The surface this binder covers is a patchwork of helices and loops on a restriction endonuclease from Cyanophyceae. It mixes exposed hydrophobic side chains with charged and polar ones, and its loops offer backbone groups for hydrogen bonding. The binder is a 118-residue nanobody, and both chains are numbered sequentially, without an antibody numbering scheme. All structures and outcomes here are computed predictions, and none has been measured at the bench.

Target sequence: MITNHNQLLENQEIIRPIDGVDFPLVGSAIAKALAKYLGSIYEDQTWFTNCLAQVGAKALKIEYAFDYSITNSNSLEEEALKCMLLGALENYARSRNIHEIIQPFLQGEKSLQLEAEYFKKWLPSIQDTSQIIGIVPRTWQTVANQVSGNITCNASYPLSEYLGGADCQIIAGNTLIDVRTTAKKRPFSLENFYQQISYVLLDSNDTYSINQLVWFYSRQQSVFFYPTNKIFRDLQATREEFKKMILDNYHINRLAEQNKCLYLPQ

Starting nanobody: EVQLLESGGGEVQPGGSLRLSCAASGFKSRNPVLHWYRQAPGKQREWVSTIARNGMTYYAESVKGRFTISRDNAKNTLYLQMSSLRAEDTAVYYCARPRRTNRPGFVWGQGTLVTVKP

Computed backbone of the complex, before any changes:
């Protein structure tokens, strides 16, 4: 069941990328757009607290770029630009790479207009992001009643320091969300599945009490969800095995391949 | 404890209009997030429209351009103005809101029936 995403998705009409798109930037922007949307519909006005975009903006001393980007927008294109700026700030926090799109803020701009000459080179990415943002509400609403607020972006875990600072994209209440923005007809892989699993296992103190996993396929306009009790036979035992394997320097995929605590076979 | 009560349903001809209301009771919330859902006979409940705390409105594709969601905070009331009604709009309409706790699920009203007949 959980591993049949590709079978269910491969005949789905997709939102095709626009020519000239910065794919990593768009992907990051859509993750931010979803988090921002969830904050709005679950009444969480602090969805952005301690997110990596805020960390990145602080590190660059351009917090006003972050403050601009979390405000309400008057159009899908304006929202796309703001989410792309959030994605670029997050990328800096992860990699120390400065994306060109934030350069005007480094030079002292306090807010930017969409029509500004500098942003014309980004119009393909803005348009692509806009068309995907436009479908987020109807796509998410298929599962909205099964999820609750308290939005956390870029959650950090006790064991993540052993892995060099791993973090997840979004937690909503007790739901761990993976956002995939790809044009692939077969976007699901066992590597993606085990990555999502690893975030549940990294929460060794059960801080977030994750009881549900979600895969959000933005271009395929589809969302899949599974309760953790359909994935783990004994979550806490699996966490203890995972902790032991991390400390012994085993690769995360070894635990899943052993299939000791999972209901679902490879 | 918040309670939601829908009203304004009834029979209408194709192309007609109705305005649904949802009264919230139990406490006041400034600019509450509210949703409309509907359930046609034999079908699953489906999302229709949302108004967010900041006033942004969202619509299912099947109703975009024909339905308008709004709220009156002074009256603690949510509205759904429906126009250009079609036979496929026949359903029980529910209002819903997020829970104030970290529990999944919405608080639901009891529903109001809309019937589009020739």
């Amino acid at each position: 069941m959980i591993t049949n995403h590709n079978q269910l998705l491969e005949n789905q009409e997709i939102i095709r990328p626009i020519d000239g798109v910065d794919f990593p930037l768009v992907g990051s922007a859509i993750a931010k757009a979803l988090a921002k949307y969830l904050g709005s519909i679950y009444e969480d006005q602090t969805w952005f607290t301690n997110c990596l975009a805020q960390v990145g903006a602080k590190a660059l001393k351009i917090e006003y770029a972050f403050d601009y980007s979390i405000t309400n927008s008057n159009s899908l294109e304006e929202e796309a630009l703001k989410c792309m700026l959030l994605g670029a700030l997050e990328n800096y926090a992860r990699s120390r790479n400065i994306h060109e799109i934030i350069q005007p803020f480094l030079q002292g701009e306090k807010s930017l207009q969409l029509e500004a000459e500098y942003f014309k080179k980004w119009l393909p990415s803005i348009q692509d992001t806009s068309q995907i943002i436009g479908i987020v509400p109807r796509t998410w609403q298929t599962v909205a009643n099964q999820v609750s607020g308290n939005i956390t972006c870029n959650a950090s875990y006790p064991l993540s320091e052993y892995l060099g600072g791993a973090d997840c994209q979004i937690i909503a209440g007790n739901t761990l969300i993976d956002v995939r923005t790809t044009a692939k007809k077969r976007p699901f892989s066992l590597e993606n599945f085990y990555q999502q699993i690893s975030y549940v296992l990294l929460d060794s103190n059960d801080t977030y009490s994750i009881n549900q996993l979600v895969w959000f396929y933005s271009r395929q306009q589809s969302v899949f969800f599974y309760p953790t009790n359909k994935i783990f036979r004994d979550l806490q035992a699996t966490r203890e095995e995972f902790k032991k394997m991390i400390l012994d320097n085993y690769h995360i995929n070894r635990l899943a391949e052993q299939n000791k605590c999972l209901y679902l076979p490879q | 404890e918040v309670q939601l009560l829908e009203s304004g349903g009834g029979e209408v001809q194709p192309g007609g209009s109705l305005r649904l209301s949802c009264a919230a009771s139990g406490f006041k919330s400034r600019n509450p997030v509210l949703h409309w859902y509907r359930q046609a006979p034999g079908k699953q409940r489906e999302w229709v429209s949302t108004i967010a705390r900041n006033g942004m409105t969202y619509y299912a594709e099947s109703v975009k351009g024909r339905f308008t969601i709004s709220r009156d905070n002074a009256k603690n009331t949510l509205y759904l103005q429906m126009s250009s009604l079609r036979a496929e709009d026949t359903a029980v309409y529910y209002c819903a809101r997020p829970r104030r706790t970290n529990r999944p699920g919405f608080v639901w009203g009891q529903g109001t029936l809309v019937t589009v007949k020739p």

At the outset, the nanobody's CDR1 loop lies against target I41 and E43, CDR2 reaches target N72 and P137, and CDR3 spans from target Y42 to N145. The framework joins in at target R138 and Q141. Each variant is made from the best design so far, the incumbent, and compared with it.

The first variant carries P32H in CDR1, and the modelled interface deteriorates sharply. Binder P32 only grazes target E43, yet with histidine there the nanobody can no longer be placed reliably. Proline restricts the backbone, so it may be holding the loop in shape, or there may be no room for the larger ring.

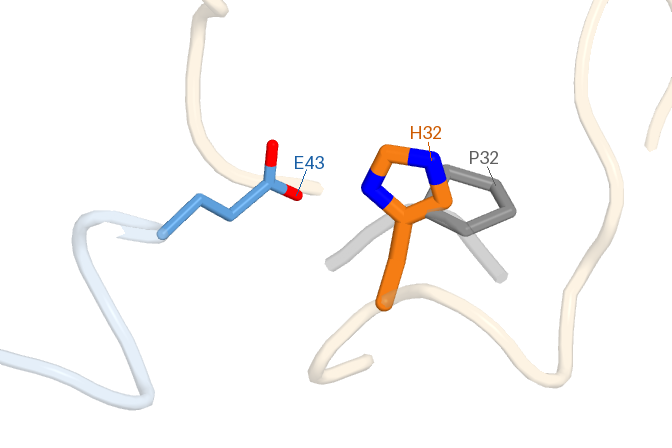
Binder replacement P32H beside target E43, with the old side chain in gray, the new one in orange and the target in blue. Dashes in these pictures mark polar contacts in a single prediction; the description keeps to bonds found in a majority of the models.

Pairing H35L in CDR1 with Y58V in CDR2 greatly decreases predicted affinity. Binder H35 lightly contacts target I41 and Q141, while binder Y58 rests against target Y37 and P137. The variant yields no trustworthy binding arrangement. A short valine probably cannot cover the surface that the tyrosine does, though either replacement could be responsible.

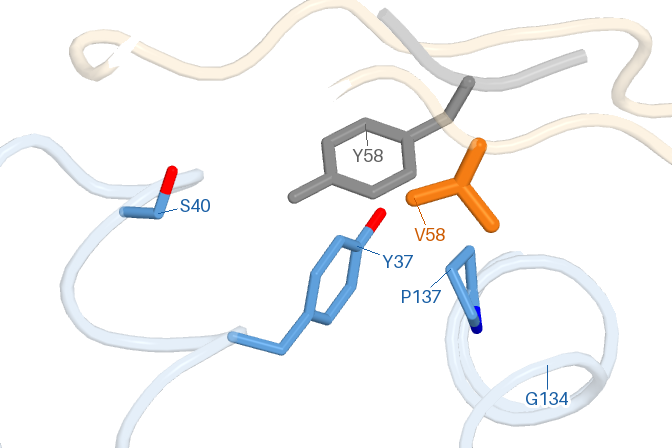
Binder Y58V with target Y37, S40, G134 and P137.

With P98Q and T101K, both in CDR3, the modelled interface improves. Binder P98 lies against target Y42 and E43; glutamine instead meets I41 and Y42 and hydrogen bonds to the backbone of target A144, which a proline side chain cannot do. Binder T101 has no lasting partner, whereas lysine just reaches target G149 and N150. The whole nanobody also shifts, so that its V33 leaves target E43 for S40 and its S29 gains a hydrogen bond to E43. Neither replacement can be credited alone, and both pass into the new incumbent.

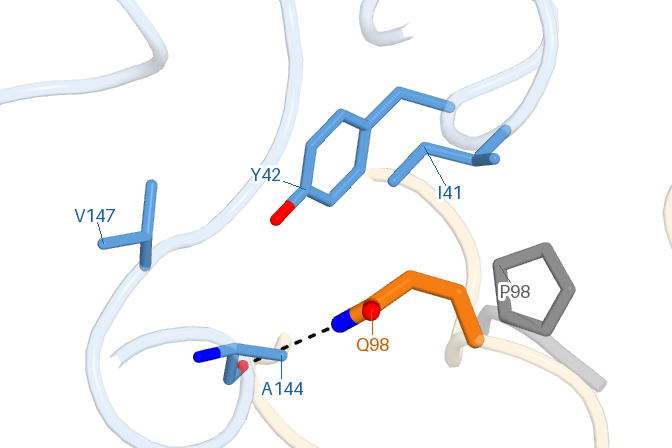
Binder P98Q with target I41, Y42, A144 and V147, the old binder overlaid on the new pose.

Predicted affinity increases with M56L in CDR2. Methionine and leucine both sit against target S75, L76 and E79, and binder N54 loses a hydrogen bond to the backbone of target S73, so the contacts offer no obvious reason. Perhaps the less flexible leucine settles beside target L76 at a lower cost. The replacement is kept.

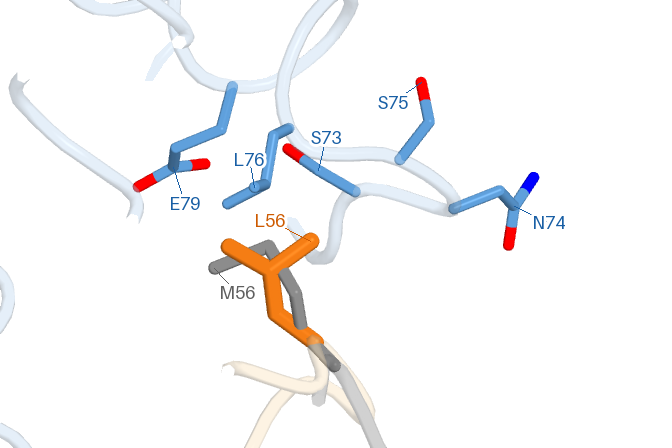
Binder M56L beside target S75, L76 and E79.

Next come V33L in CDR1 and T57A in CDR2, and the modelled interface deteriorates. Leucine keeps valine's contacts with target S40 and I41 and adds target Y37, while binder position 57 skims target L76 either way. Some hydrogen bonds appear elsewhere, but binder L56 loses touch with target E79. The longer leucine may nudge the nanobody out of a better fit, though the alanine could also matter. The incumbent stays.

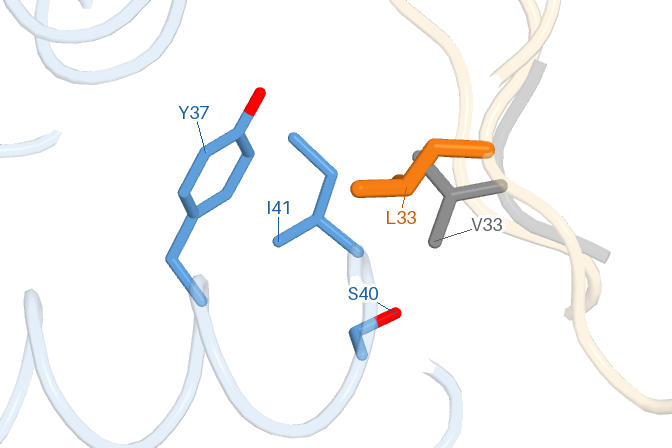
Binder V33L against target Y37, S40 and I41.

The CDR2 replacement N54D increases predicted affinity. Aspartate leans on target N72 just as asparagine does, and it brings a negative charge close to target E79, which would ordinarily be unfavorable. The contacts do not explain this gain, but D54 joins the incumbent.

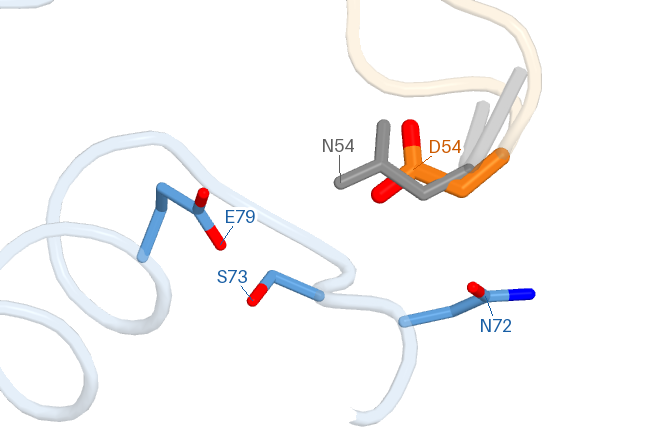
Binder N54D near target N72, S73 and E79.

P104L in CDR3 leaves predicted affinity about the same. Proline lies along the target loop from N145 to S148, and leucine retains all of that except N145. Binder Y37 also loses its hold on target Q141, and the backbone hydrogen bond between binder G105 and target A144 disappears. These losses seem to be tolerated here, but with nothing gained the incumbent keeps its proline.

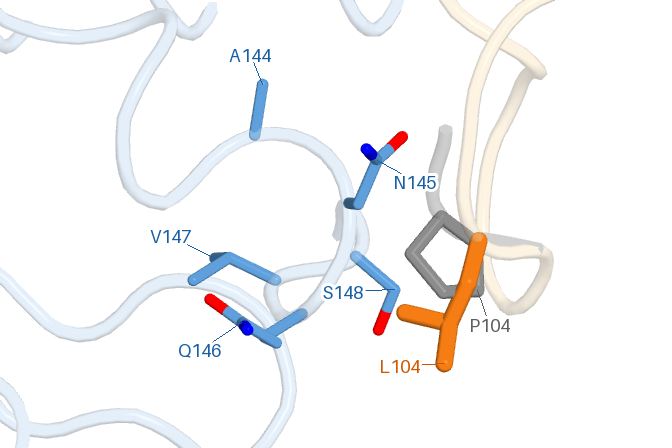
Binder P104L along the target loop from A144 to S148.

When V33F and Y58F are made together, the modelled interface deteriorates severely. In the incumbent, binder V33 nestles against target S40 and I41, and binder Y58 covers target L76, I133, G134 and P137. The variant has no dependable placement. Crowding at position 33 would fit the earlier leucine result, but the loss of the tyrosine hydroxyl cannot be ruled out.

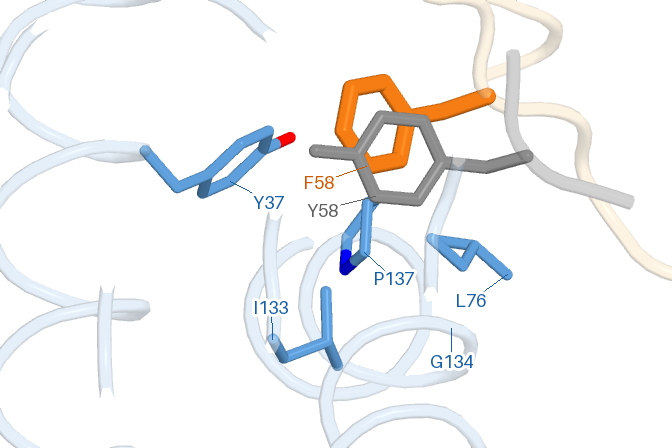
Binder Y58F among target Y37, L76, I133, G134 and P137.

A variant combining L56E in CDR2 with R99T in CDR3 shows a large decrease in predicted affinity. Binder L56 contacts target S75, L76 and E79, and binder R99 brushes target I41 and Y42; neither new residue finds a consistent partner. The nanobody shifts, regaining some of its starting contacts and losing the bond from its S29 to target E43. Glutamate plausibly suits neither hydrophobic L76 nor acidic E79, although its effect cannot be separated from that of R99T.

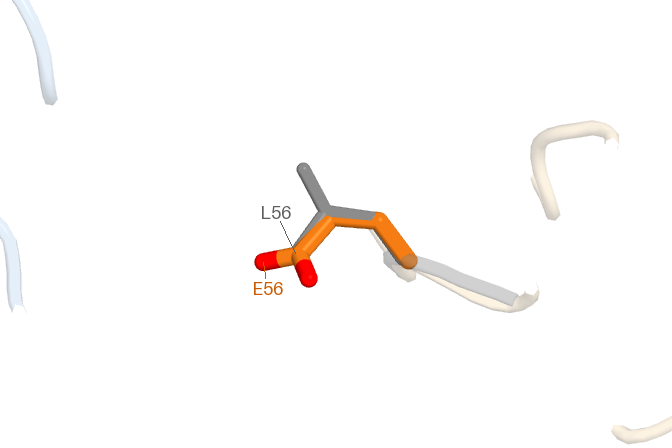
Binder L56E, with the old binder overlaid on the new pose and no target residue near enough to draw.

Q98Y and P104F put two aromatic rings into CDR3, and the modelled interface deteriorates drastically. Binder Q98 links target I41 and Y42 to the backbone of A144, and binder P104 follows the adjoining target loop. With both replaced, no convincing complex emerges, possibly because the rings are too bulky to fit together.

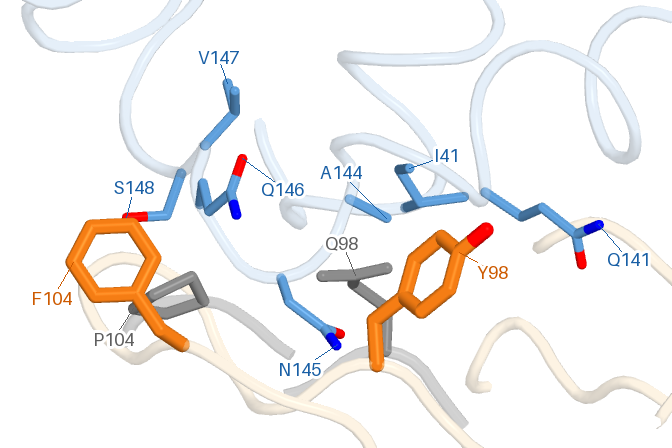
Binder Q98Y and P104F with target I41, Q141 and the loop from A144 to S148.

Removing two arginines, through R30S in CDR1 and R100G in CDR3, increases predicted affinity. Binder position 30 has no persistent target contact before or after. Binder R100 gives up a salt bridge with target E43, and glycine makes only glancing contact with target I41, Y42 and S148. Meanwhile binder K101 comes to rest on target Y42, and binder Q98 loses its hydrogen bond to target A144. Glycine may let CDR3 settle more comfortably, though R30S could contribute indirectly. Both are carried forward.

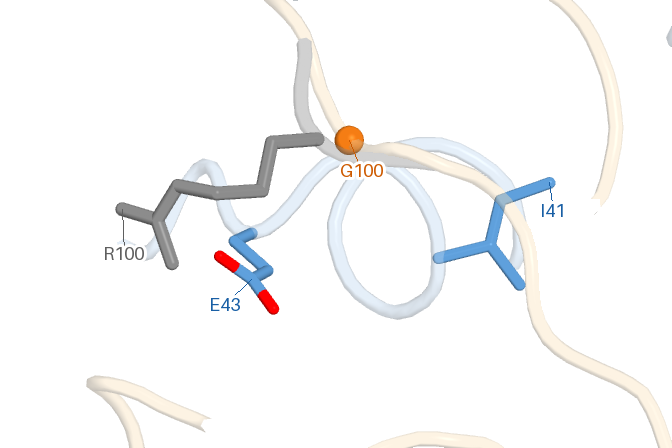
Binder R100G near target I41 and E43.

Q98Y together with P104I makes predicted affinity decrease steeply. Tyrosine keeps glutamine's contact with target I41 but trades Y42 for A144. Isoleucine holds target N145 and Q146 while losing proline's reach to V147 and S148. Binder F106 gains a backbone hydrogen bond to target N145, and binder G105 loses its bond to A144, suggesting that CDR3 lies differently along this loop.

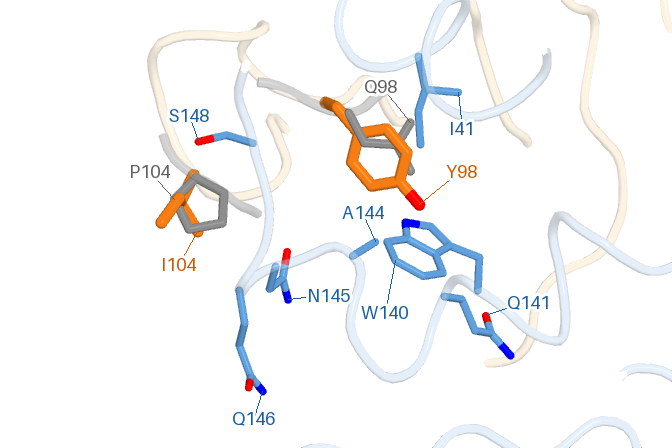
Binder Q98Y and P104I with target I41, A144, N145, Q146 and S148.

With S29Y in CDR1 and P104H in CDR3, the modelled interface deteriorates. Serine's hydrogen bond to target E43 gives way to simple contact by tyrosine. Of the target stretch that proline covers, histidine retains only Q146, and binder G105 again loses its bond to target A144. Either replacement could account for the decline.

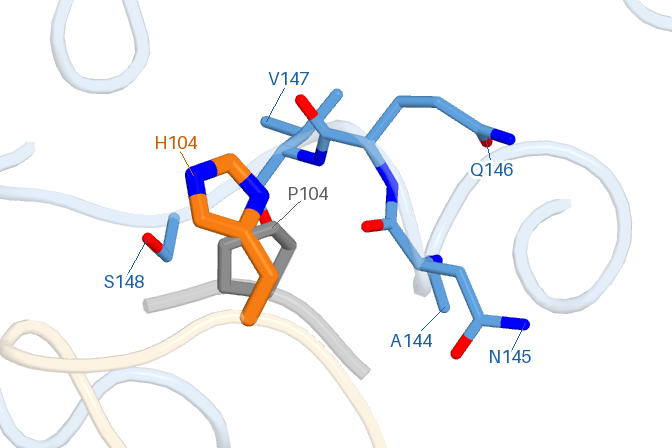
Binder P104H beside target residues A144 to S148.

On its own, Q98Y decreases predicted affinity. Tyrosine preserves the contacts with target I41 and Y42 and adds A144, but the backbone bond from binder G105 to A144 breaks. The ring may intrude where the two backbones meet, though P104L loses that same bond without penalty. The decrease is milder than for Q98Y with P104I, which implies that isoleucine adds harm of its own in that pairing.

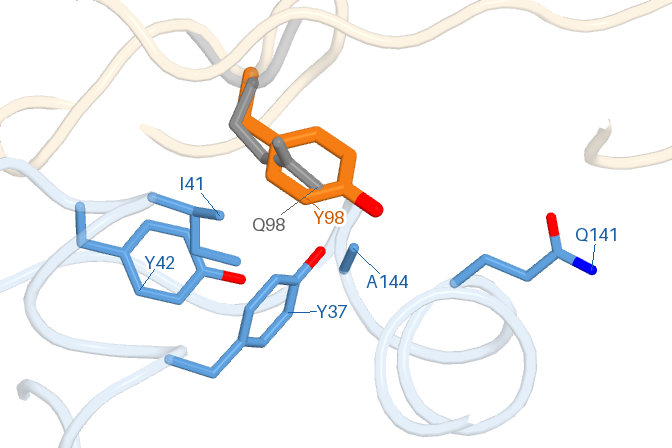
Binder Q98Y among target Y37, I41, Y42, Q141 and A144.

The best design overall carries R30S, N54D, M56L, P98Q, R100G and T101K. Its modelled interface is greatly improved over the start and is predicted with confidence.

Final nanobody: EVQLLESGGGEVQPGGSLRLSCAASGFKSSNPVLHWYRQAPGKQREWVSTIARDGLTYYAESVKGRFTISRDNAKNTLYLQMSSLRAEDTAVYYCARQRGKNRPGFVWGQGTLVTVKP

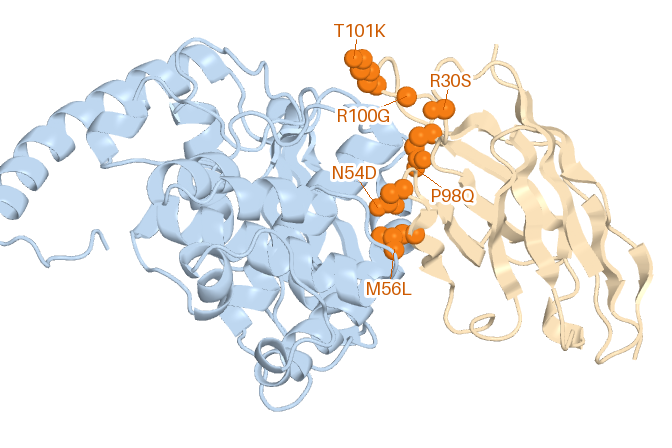
The final complex, with the target in pale blue, the binder in pale orange and side chains that differ from the start as orange spheres.

The predictions favor a binder that covers target S40, I41 and Y42 with modestly sized side chains, valine at 33 and glutamine at 98, while binder S29 and R97 meet target E43 with a hydrogen bond and a salt bridge. In CDR2 they favor leucine at 56 against target L76, tyrosine at 58 over target I133 to P137 and, for unclear reasons, aspartate at 54. The binder's framework aromatics Y37 and W47 engage target Q141, P137 and R138.

Along the target loop from A144 to G149, the preferred CDR3 has glycine at 100, backbone hydrogen bonds from K101 and G105, and proline at 104, where leucine is tolerated. The predictions argue directly against histidine at binder position 32 and tyrosine at 98. Less certainly, since the evidence comes from paired replacements, they also discourage larger residues at 33, a negative charge at 56, giving up the tyrosine at 58, and isoleucine or aromatic rings at 104.